User: The target is the bacterial sulfurtransferase TusA: MRTVDARGLSCPEPVILTKKALEAGESMYQILVDNPTAKENVTRFATHQGYKVSYKEESEDYILTLKK

The starting nanobody, numbered sequentially along its chain, is: QVQLQESGGGLVQPGGSLRLSCAASGFTFDDFYDSWVRQAPGEGREWVSYITSDSTVIYYADSVKGRFTIARDNVKNTLYLLMDSLKSDDTAVYYCARRDIIVTDDVISLSPPVWGQGTQVTVSS

A model of the two together, with the target as the first chain:
């Protein structure tokens, strides 16, 4: 499983990193973001790429799980 | 260490066009993205556009979408911003910036940005 650490980044950087990571073609990823806008944008992008997205909050972070 | 140098700025009337260039020299990683960022007088820096090193991801700020085009020439290691339909509120210093994409232990992250020196664009009657 690959982890994308996009905390501290702003639009559109979390999506740029996620897209780059998805080029590896794995079935599962974890994406770290630290604001709700990034969570929404990464979720929308990953859903368009065919992933099912879930998330949990830890402190001030969002941990997104992408599964195909 | 990569070094970035912008050029192509100038004075242009509303409705006009300019092409900005950002020449990269020095050491370059294989995976990165480049961006154009602008700063108007008395304001903070405003993100304009991003492009990945392989040109597969391109994004524009809403304020410039449909008027600006970002592109790379990888043979010349040069980033471009083609600006059409320029307006007075496009007046700013335009900077190019690069961030490398770093993979460590299955974690993907970004380097701190490297900035060029900027080129002035003035849109005035």
């Amino acid at each position: 499983m690959r982890t994308v650490d996009a905390r501290g980044l702003s639009c559109p950087e979390p999506v740029i990193l996620t897209k780059k990571a998805l080029e590896a073609g794995e079935s599962m990823y974890q994406i770290l973001v630290d604001n709700p806008t990034a969570k929404e944008n990464v979720t929308r992008f990953a859903t368009h790429q065919g992933y099912k997205v879930s998330y949990k909050e830890e402190s001030e972070d969002y941990i997104l799980t992408l599964k195909k | 260490q990569v070094q970035l140098q912008e050029s192509g700025g100038g004075l242009v009337q509303p409705g006009g066009s300019l092409r900005l260039s950002c020449a990269a020299s020095g050491f370059t990683f294989d995976d990165f993205y480049d961006s154009w960022v602008r700063q108007a007088p008395g304001e903070g820096r405003e993100w304009v556009s991003y492009i990945t090193s392989d040109s597969t991801v391109i994004y524009y700020a809403d304020s410039v979408k449909g008027r600006f085009t970002i592109a790379r020439d990888n043979v010349k290691n040069t980033l471009y911003l083609l600006m059409d339909s320029l307006k007075s509120d496009d007046t700013a210093v335009y900077y190019c910036a690069r961030r490398d994409i770093i993979v460590t232990d299955d974690v993907i992250s970004l380097s701190p940005p490297v900035w060029g020196q900027g080129t002035q664009v003035t849109v005035s009657s």

Expert: Every structure and outcome here comes from computation rather than measurement.

User: What do the binder mutations V107->L and I108->Y do to complex formation?

Expert: Complex formation is predicted to be strongly favoured, and this variant becomes the incumbent. In CDR3, I108 makes backbone hydrogen bonds with target T3 and D5 and rests on A21. Y108 keeps these, adds packing against target R2, V4, L17 and K20, and hydrogen-bonds to R2. L107 settles onto target T3, which valine only grazes. Binder D106 gains a salt bridge to target R2, while binder D54 loses its bridge to target K20. Tyrosine's reach across strand and helix may explain the gain, though the mutations are not separated here.

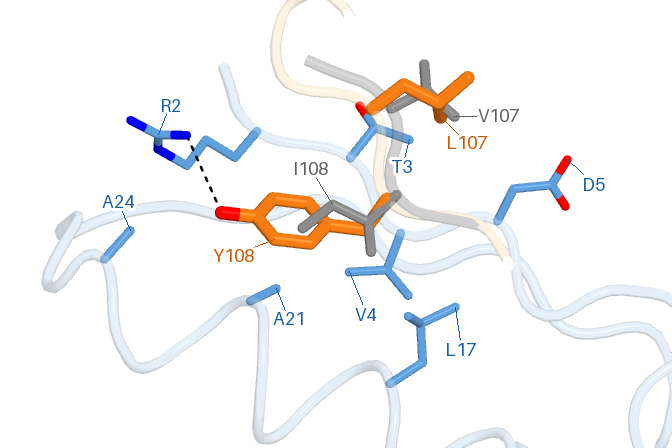
I108->Y and V107->L, with old side chains in gray, new ones in orange, and target residues including R2, T3, V4 and L17 in blue. The close-ups each come from a single predicted structure, whose polar contacts are dashed; the text counts only contacts that most of the models share.

User: How does the variant with Y50->H and L110->Q stack up against the incumbent?

Expert: It falls behind in predicted binding and is dropped. In CDR2, H50 keeps tyrosine's contacts with target P12, E13 and I16. In CDR3, Q110 holds target L9 but loses L17, and binder Y108 comes away from target L17 and K20. A polar amide probably suits the target's leucines poorly, although the smaller ring at 50 may also contribute.

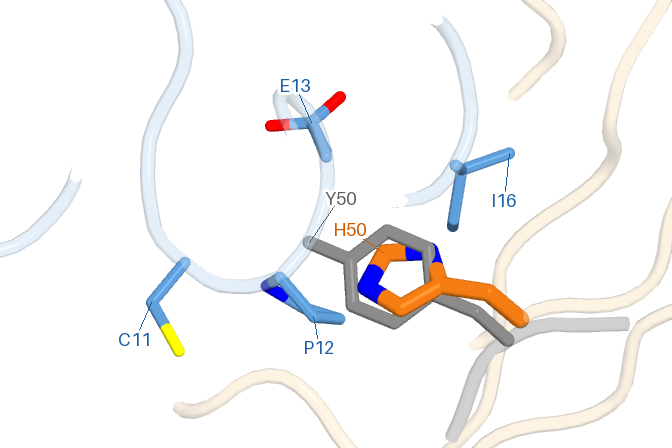
Y50->H beside target C11, P12, E13 and I16.

User: Could D106->G with S109->T boost binding?

Expert: No, predicted binding stays level, so the incumbent remains. In CDR3, G106 gives up aspartate's packing and salt bridge with target R2 but keeps the backbone hydrogen bond to target T3. T109, like serine, only brushes target D5 and L17. The salt bridge therefore looks dispensable.

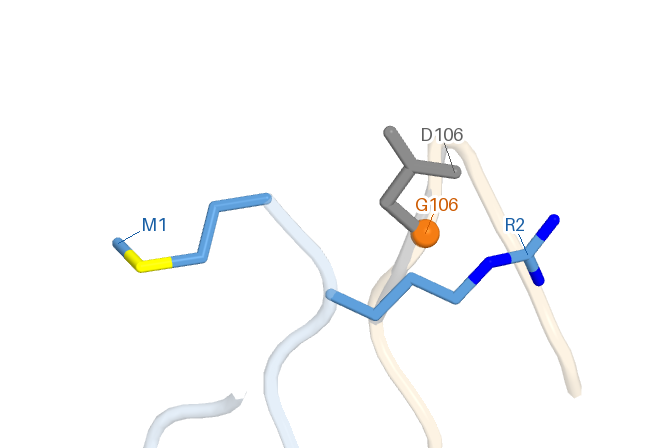
D106->G beside target M1 and R2.

User: What is the outcome of Y33->Q and S109->R for complex formation?

Expert: They are predicted to leave it about the same, and neither is kept. In CDR1, Y33 hydrogen-bonds to target E13 and lies against E13 and I16, whereas glutamine just skims I16. R109 stays as peripheral as serine. Binder D31 and Y108 lose packing on target K20, but binder D54, T56 and V57 gain contacts with target K20, E23 and I16 respectively, which may compensate.

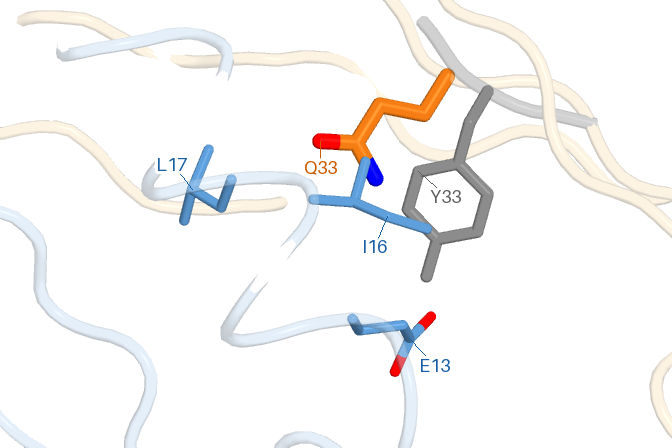
Y33->Q beside target E13, I16 and L17.

User: Where does the variant with I101->T and L107->Y stand against the incumbent?

Expert: Far behind it in predicted binding, so it is discarded. In CDR3, I101 lies against target L17 and K20, while the smaller, polar threonine hardly reaches L17. Binder Y108 also loses target K20. Y107 keeps leucine's contact with target T3 and adds packing and a hydrogen bond to target D5. Lost nonpolar contact with the helix may outweigh those additions, but either mutation could be responsible.

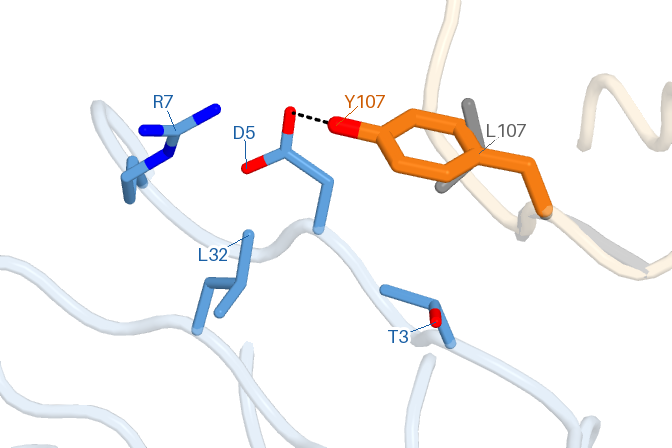
L107->Y beside target T3, D5, R7 and L32.

User: Could Y50->M alone strengthen binding?

Expert: No, it is predicted to reduce binding, and Y50 stays. Methionine retains contact with target E13 and I16 but loses P12, and binder D106 loses its salt bridge to target R2. Aromatic rings stack well on proline, so a flexible chain is plausibly a poorer partner for this patch.

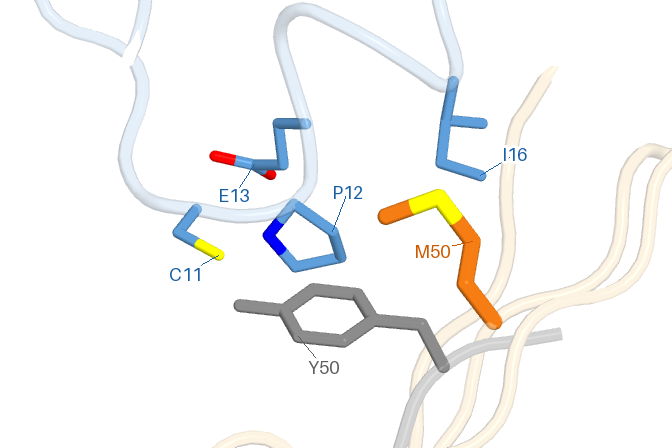
Y50->M beside target C11, P12, E13 and I16.

User: How do T56->K, D106->G and S109->M affect complex formation?

Expert: It is predicted to be favoured, and all three mutations enter the incumbent. In CDR2, T56 grazes target K19, while lysine finds no lasting partner. G106 again loses target R2 and keeps its backbone bond to target T3. M109, like serine, scarcely meets target D5 and L17, and binder Y33 and Y59 lose packing on target I16. These contacts do not explain the improvement.

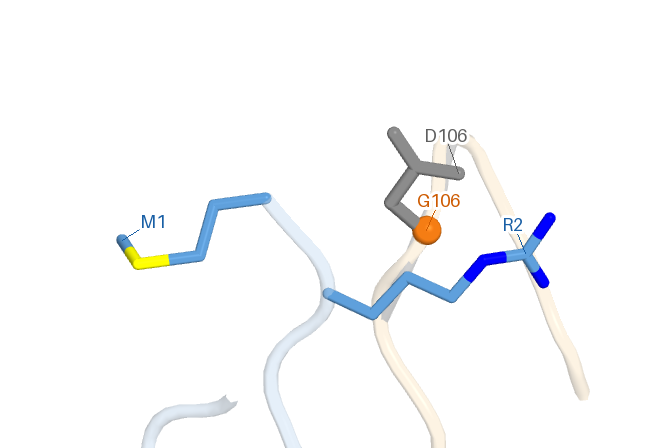
D106->G beside target M1 and R2.

User: How does the L107->I variant compare with that incumbent?

Expert: It trails in predicted binding, so L107 is retained. Leucine rests on target T3, whereas isoleucine makes only glancing contact with T3 and D5. The side chains are equal in size and both nonpolar, which suggests that shape matters beside this target strand.

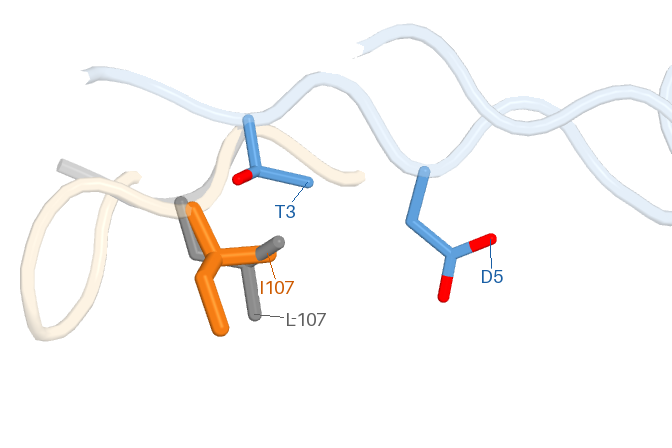
L107->I beside target T3 and D5.

User: Could G106->F with L110->Y raise affinity?

Expert: No, predicted affinity drops sharply, and the incumbent stands. F106 keeps the backbone bond to target T3 and adds nothing. Y110 retains leucine's contacts with target L9 and L17, reaches E13, and hydrogen-bonds to the backbone of E13 and L17. The contacts alone do not account for the drop. A bulky ring may be hard to accommodate at 110, or the loop may benefit from glycine's flexibility at 106.

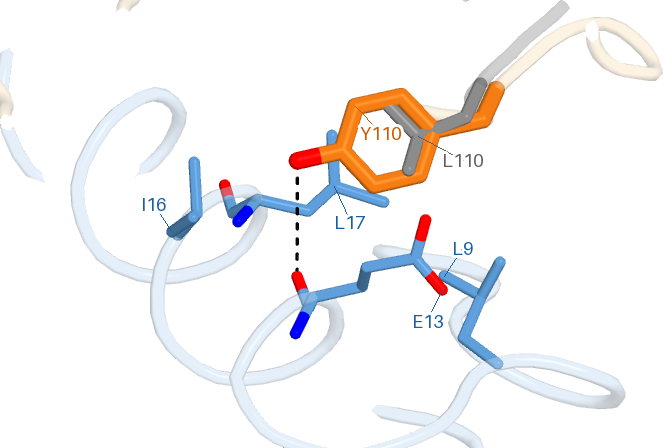
L110->Y beside target L9, E13, I16 and L17.

User: What happens to complex formation with I101->D, Y108->V and L110->M?

Expert: It is predicted to be disfavoured, so none is adopted. D101 replaces packing on target K20 with a salt bridge, while binder D31 loses its own bridge to that lysine. V108 keeps the backbone bonds and touches target V4 and L17, but gives up R2, K20 and A21. M110 adds target E13 to L9 and L17. Binder Y33 gains helix packing but loses its hydrogen bond to target E13. Reduced coverage at 108 is a plausible cause, though it is not isolated.

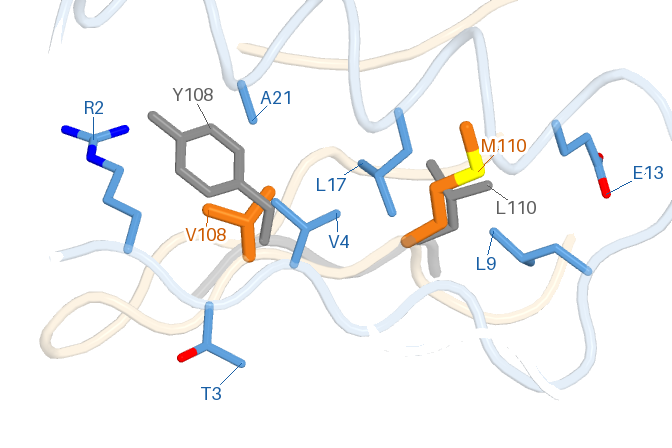
Y108->V and L110->M among target R2, V4, L9, E13, L17 and A21.

User: How does the variant with Y33->H, Y50->V and V57->R stack up?

Expert: Roughly level in predicted binding, which leaves the incumbent in place. H33 preserves tyrosine's hydrogen bond and packing with target E13. V50 keeps target P12 and trades E13 for I16. In CDR2, R57 still leans on target K19 but brings a like charge close to it. Binder framework residue W47 gains target C11 and P12, and binder Y59 gains target I16, perhaps offsetting the repulsion.

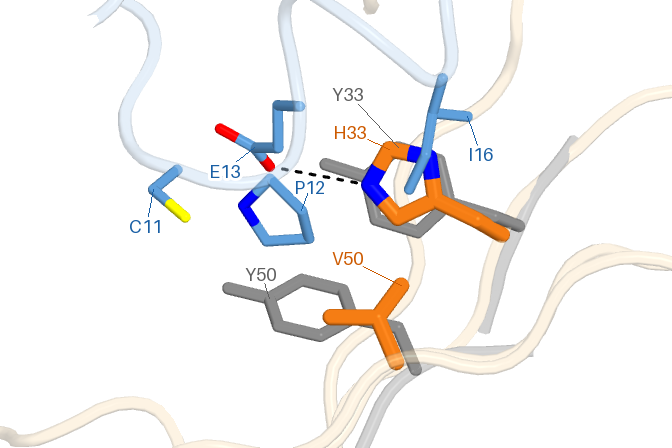
Y50->V and Y33->H beside target C11, P12, E13 and I16.

User: Could L107->V improve binding?

Expert: No, it is expected to weaken binding, and leucine stays. Both side chains sit against target T3, and binder Y33 even regains target I16, so the contacts offer no clear reason. Valine, like isoleucine, branches next to the backbone, which may be less comfortable in this incumbent.

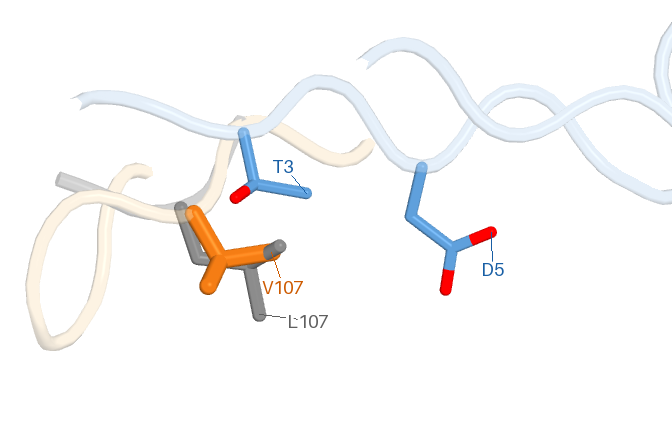
L107->V beside target T3 and D5.

User: What do Y59->V and R99->Y mean for complex formation?

Expert: It is predicted to be strongly disfavoured, and the variant is set aside. In CDR2, Y59 covers target P12, while valine makes no stable contact. In CDR3, R99 forms a salt bridge with target E13, which the neutral tyrosine only grazes. Binder Y33 shifts its packing from target E13 to I16, and binder W47 and L110 gain target P12 and E13 respectively. Losing the charge pair, the ring on proline, or both probably outweighs these gains.

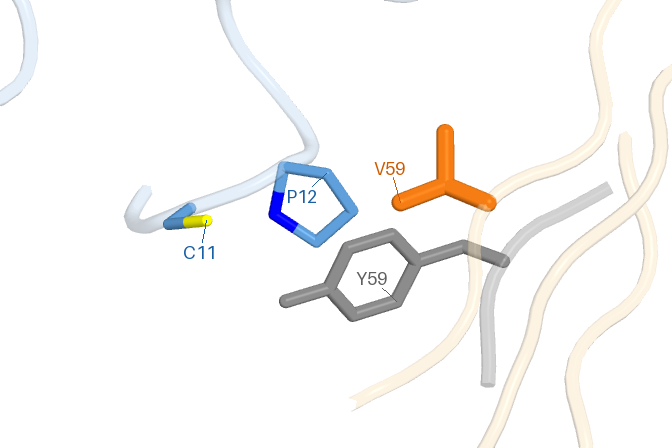
Y59->V beside target C11 and P12.

User: How does the variant with Y33->F, L107->G and Y108->V fare against the incumbent?

Expert: It lands far behind in predicted binding and is not kept. It cannot be placed reliably on the target, so its contacts are unknown. Chemically, F33 lacks the hydroxyl for bonding to target E13, G107 has no side chain to lay on target T3, and V108 is much smaller than the tyrosine spanning target R2, V4, L17, K20 and A21. Any of these could contribute.

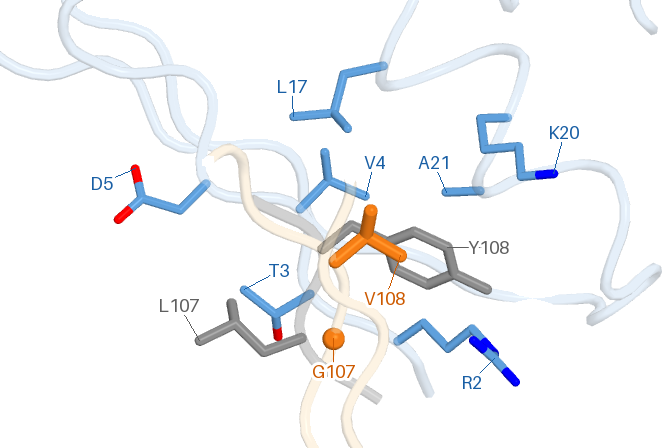
Y108->V and L107->G with target R2, T3, V4, D5, L17, K20 and A21.

User: Could Y33->V boost binding?

Expert: Yes, predicted binding rises greatly, and this variant becomes the incumbent. Valine gives up tyrosine's hydrogen bond and packing with target E13 and nestles against target I16. Binder Y50 now hydrogen-bonds to target E13, while binder W47 and Y59 gain target P12 and I16 respectively. This mutation comes alone, so it earns the credit. A compact nonpolar residue may let the neighbouring aromatics fit more closely, which is consistent with the lack of gain in variants carrying glutamine, histidine or phenylalanine here.

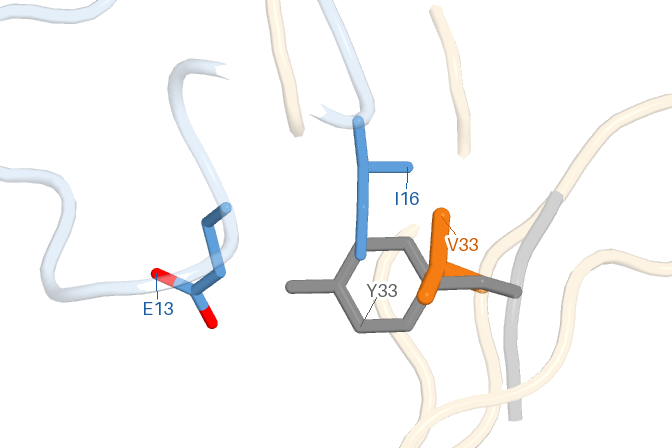
Y33->V beside target E13 and I16.

User: With V33 in place, what does L107->V do to complex formation?

Expert: It is predicted to leave it essentially unaffected, so L107 remains. Either residue contacts target T3. The same mutation is unfavourable alongside binder Y33, so its cost appears to depend on the rest of the interface, in a way these contacts do not reveal.

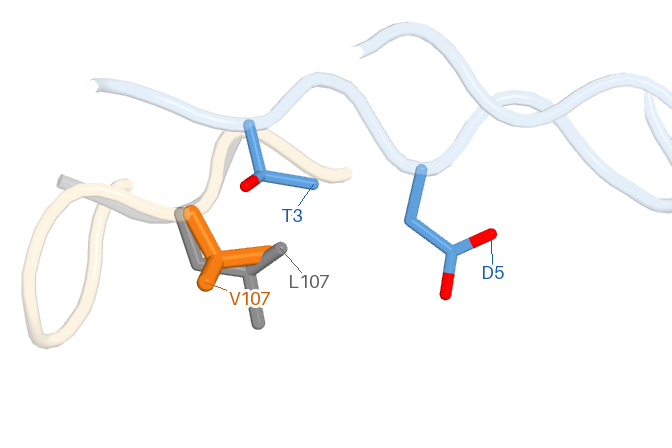
L107->V beside target T3 and D5.

User: Where does the variant with I101->F, L107->N and L110->I rank on binding?

Expert: It is predicted to fall far behind the incumbent and is dropped. No dependable bound arrangement emerges. In the incumbent, I101 meets target K20, L107 meets target T3, and L110 meets target L9, E13 and L17. Changing bulk, polarity and branching together may disrupt this CDR3 surface, but no single mutation can be blamed.

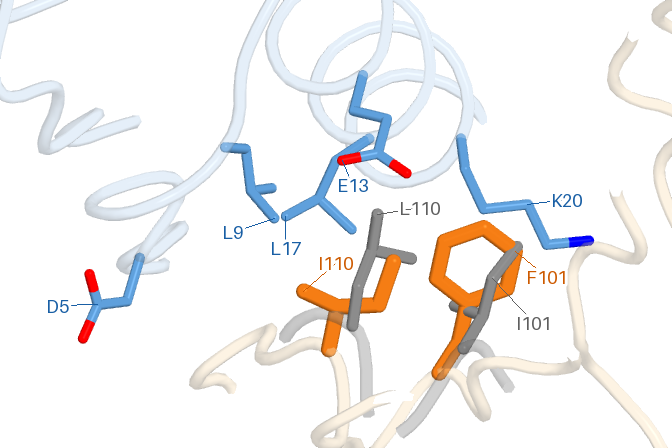
L110->I and I101->F with target D5, L9, E13, L17 and K20.

User: Which design comes out best overall?

Expert: The incumbent carrying Y33->V, T56->K, D106->G, V107->L, I108->Y and S109->M. Its interface is modelled with confidence, and its predicted binding is far better than the starting design's.

Its sequence is: QVQLQESGGGLVQPGGSLRLSCAASGFTFDDFVDSWVRQAPGEGREWVSYITSDSKVIYYADSVKGRFTIARDNVKNTLYLLMDSLKSDDTAVYYCARRDIIVTDGLYMLSPPVWGQGTQVTVSS

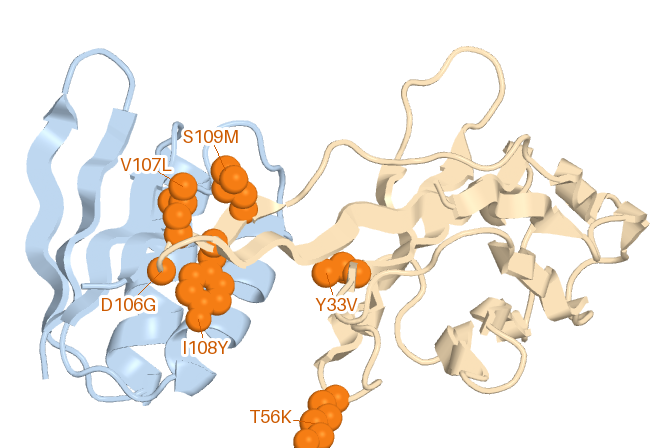
The final complex, with the target in pale blue, the binder in pale orange and side chains that differ from the start as orange spheres.

User: What does this target want from a binder?

Expert: The predictions favour a CDR3 that pairs its backbone with target T3 and D5, with a large aromatic, Y108, reaching from that strand to the helix. Around it they favour aliphatic side chains: I101 on target K20, L110 on target L9 and L17, and L107 on target T3, where valine also serves once V33 is present.

Around target P12 and I16, they favour a small nonpolar residue at binder position 33 among the aromatics W47, Y50 and Y59. Complementary charges complete the site, with binder R99 facing target E13 and binder D31 facing target K20. Binder position 109 appears tolerant, and 106 needs no salt bridge.

The predictions argue against methionine at binder position 50 and isoleucine at 107. Less certainly, because the mutations come in groups, they argue against polar residues at 101 or 110, a bulky ring at 110, shrinking Y108, or removing Y59 and R99. Extra hydrogen bonds alone do not ensure better predicted binding.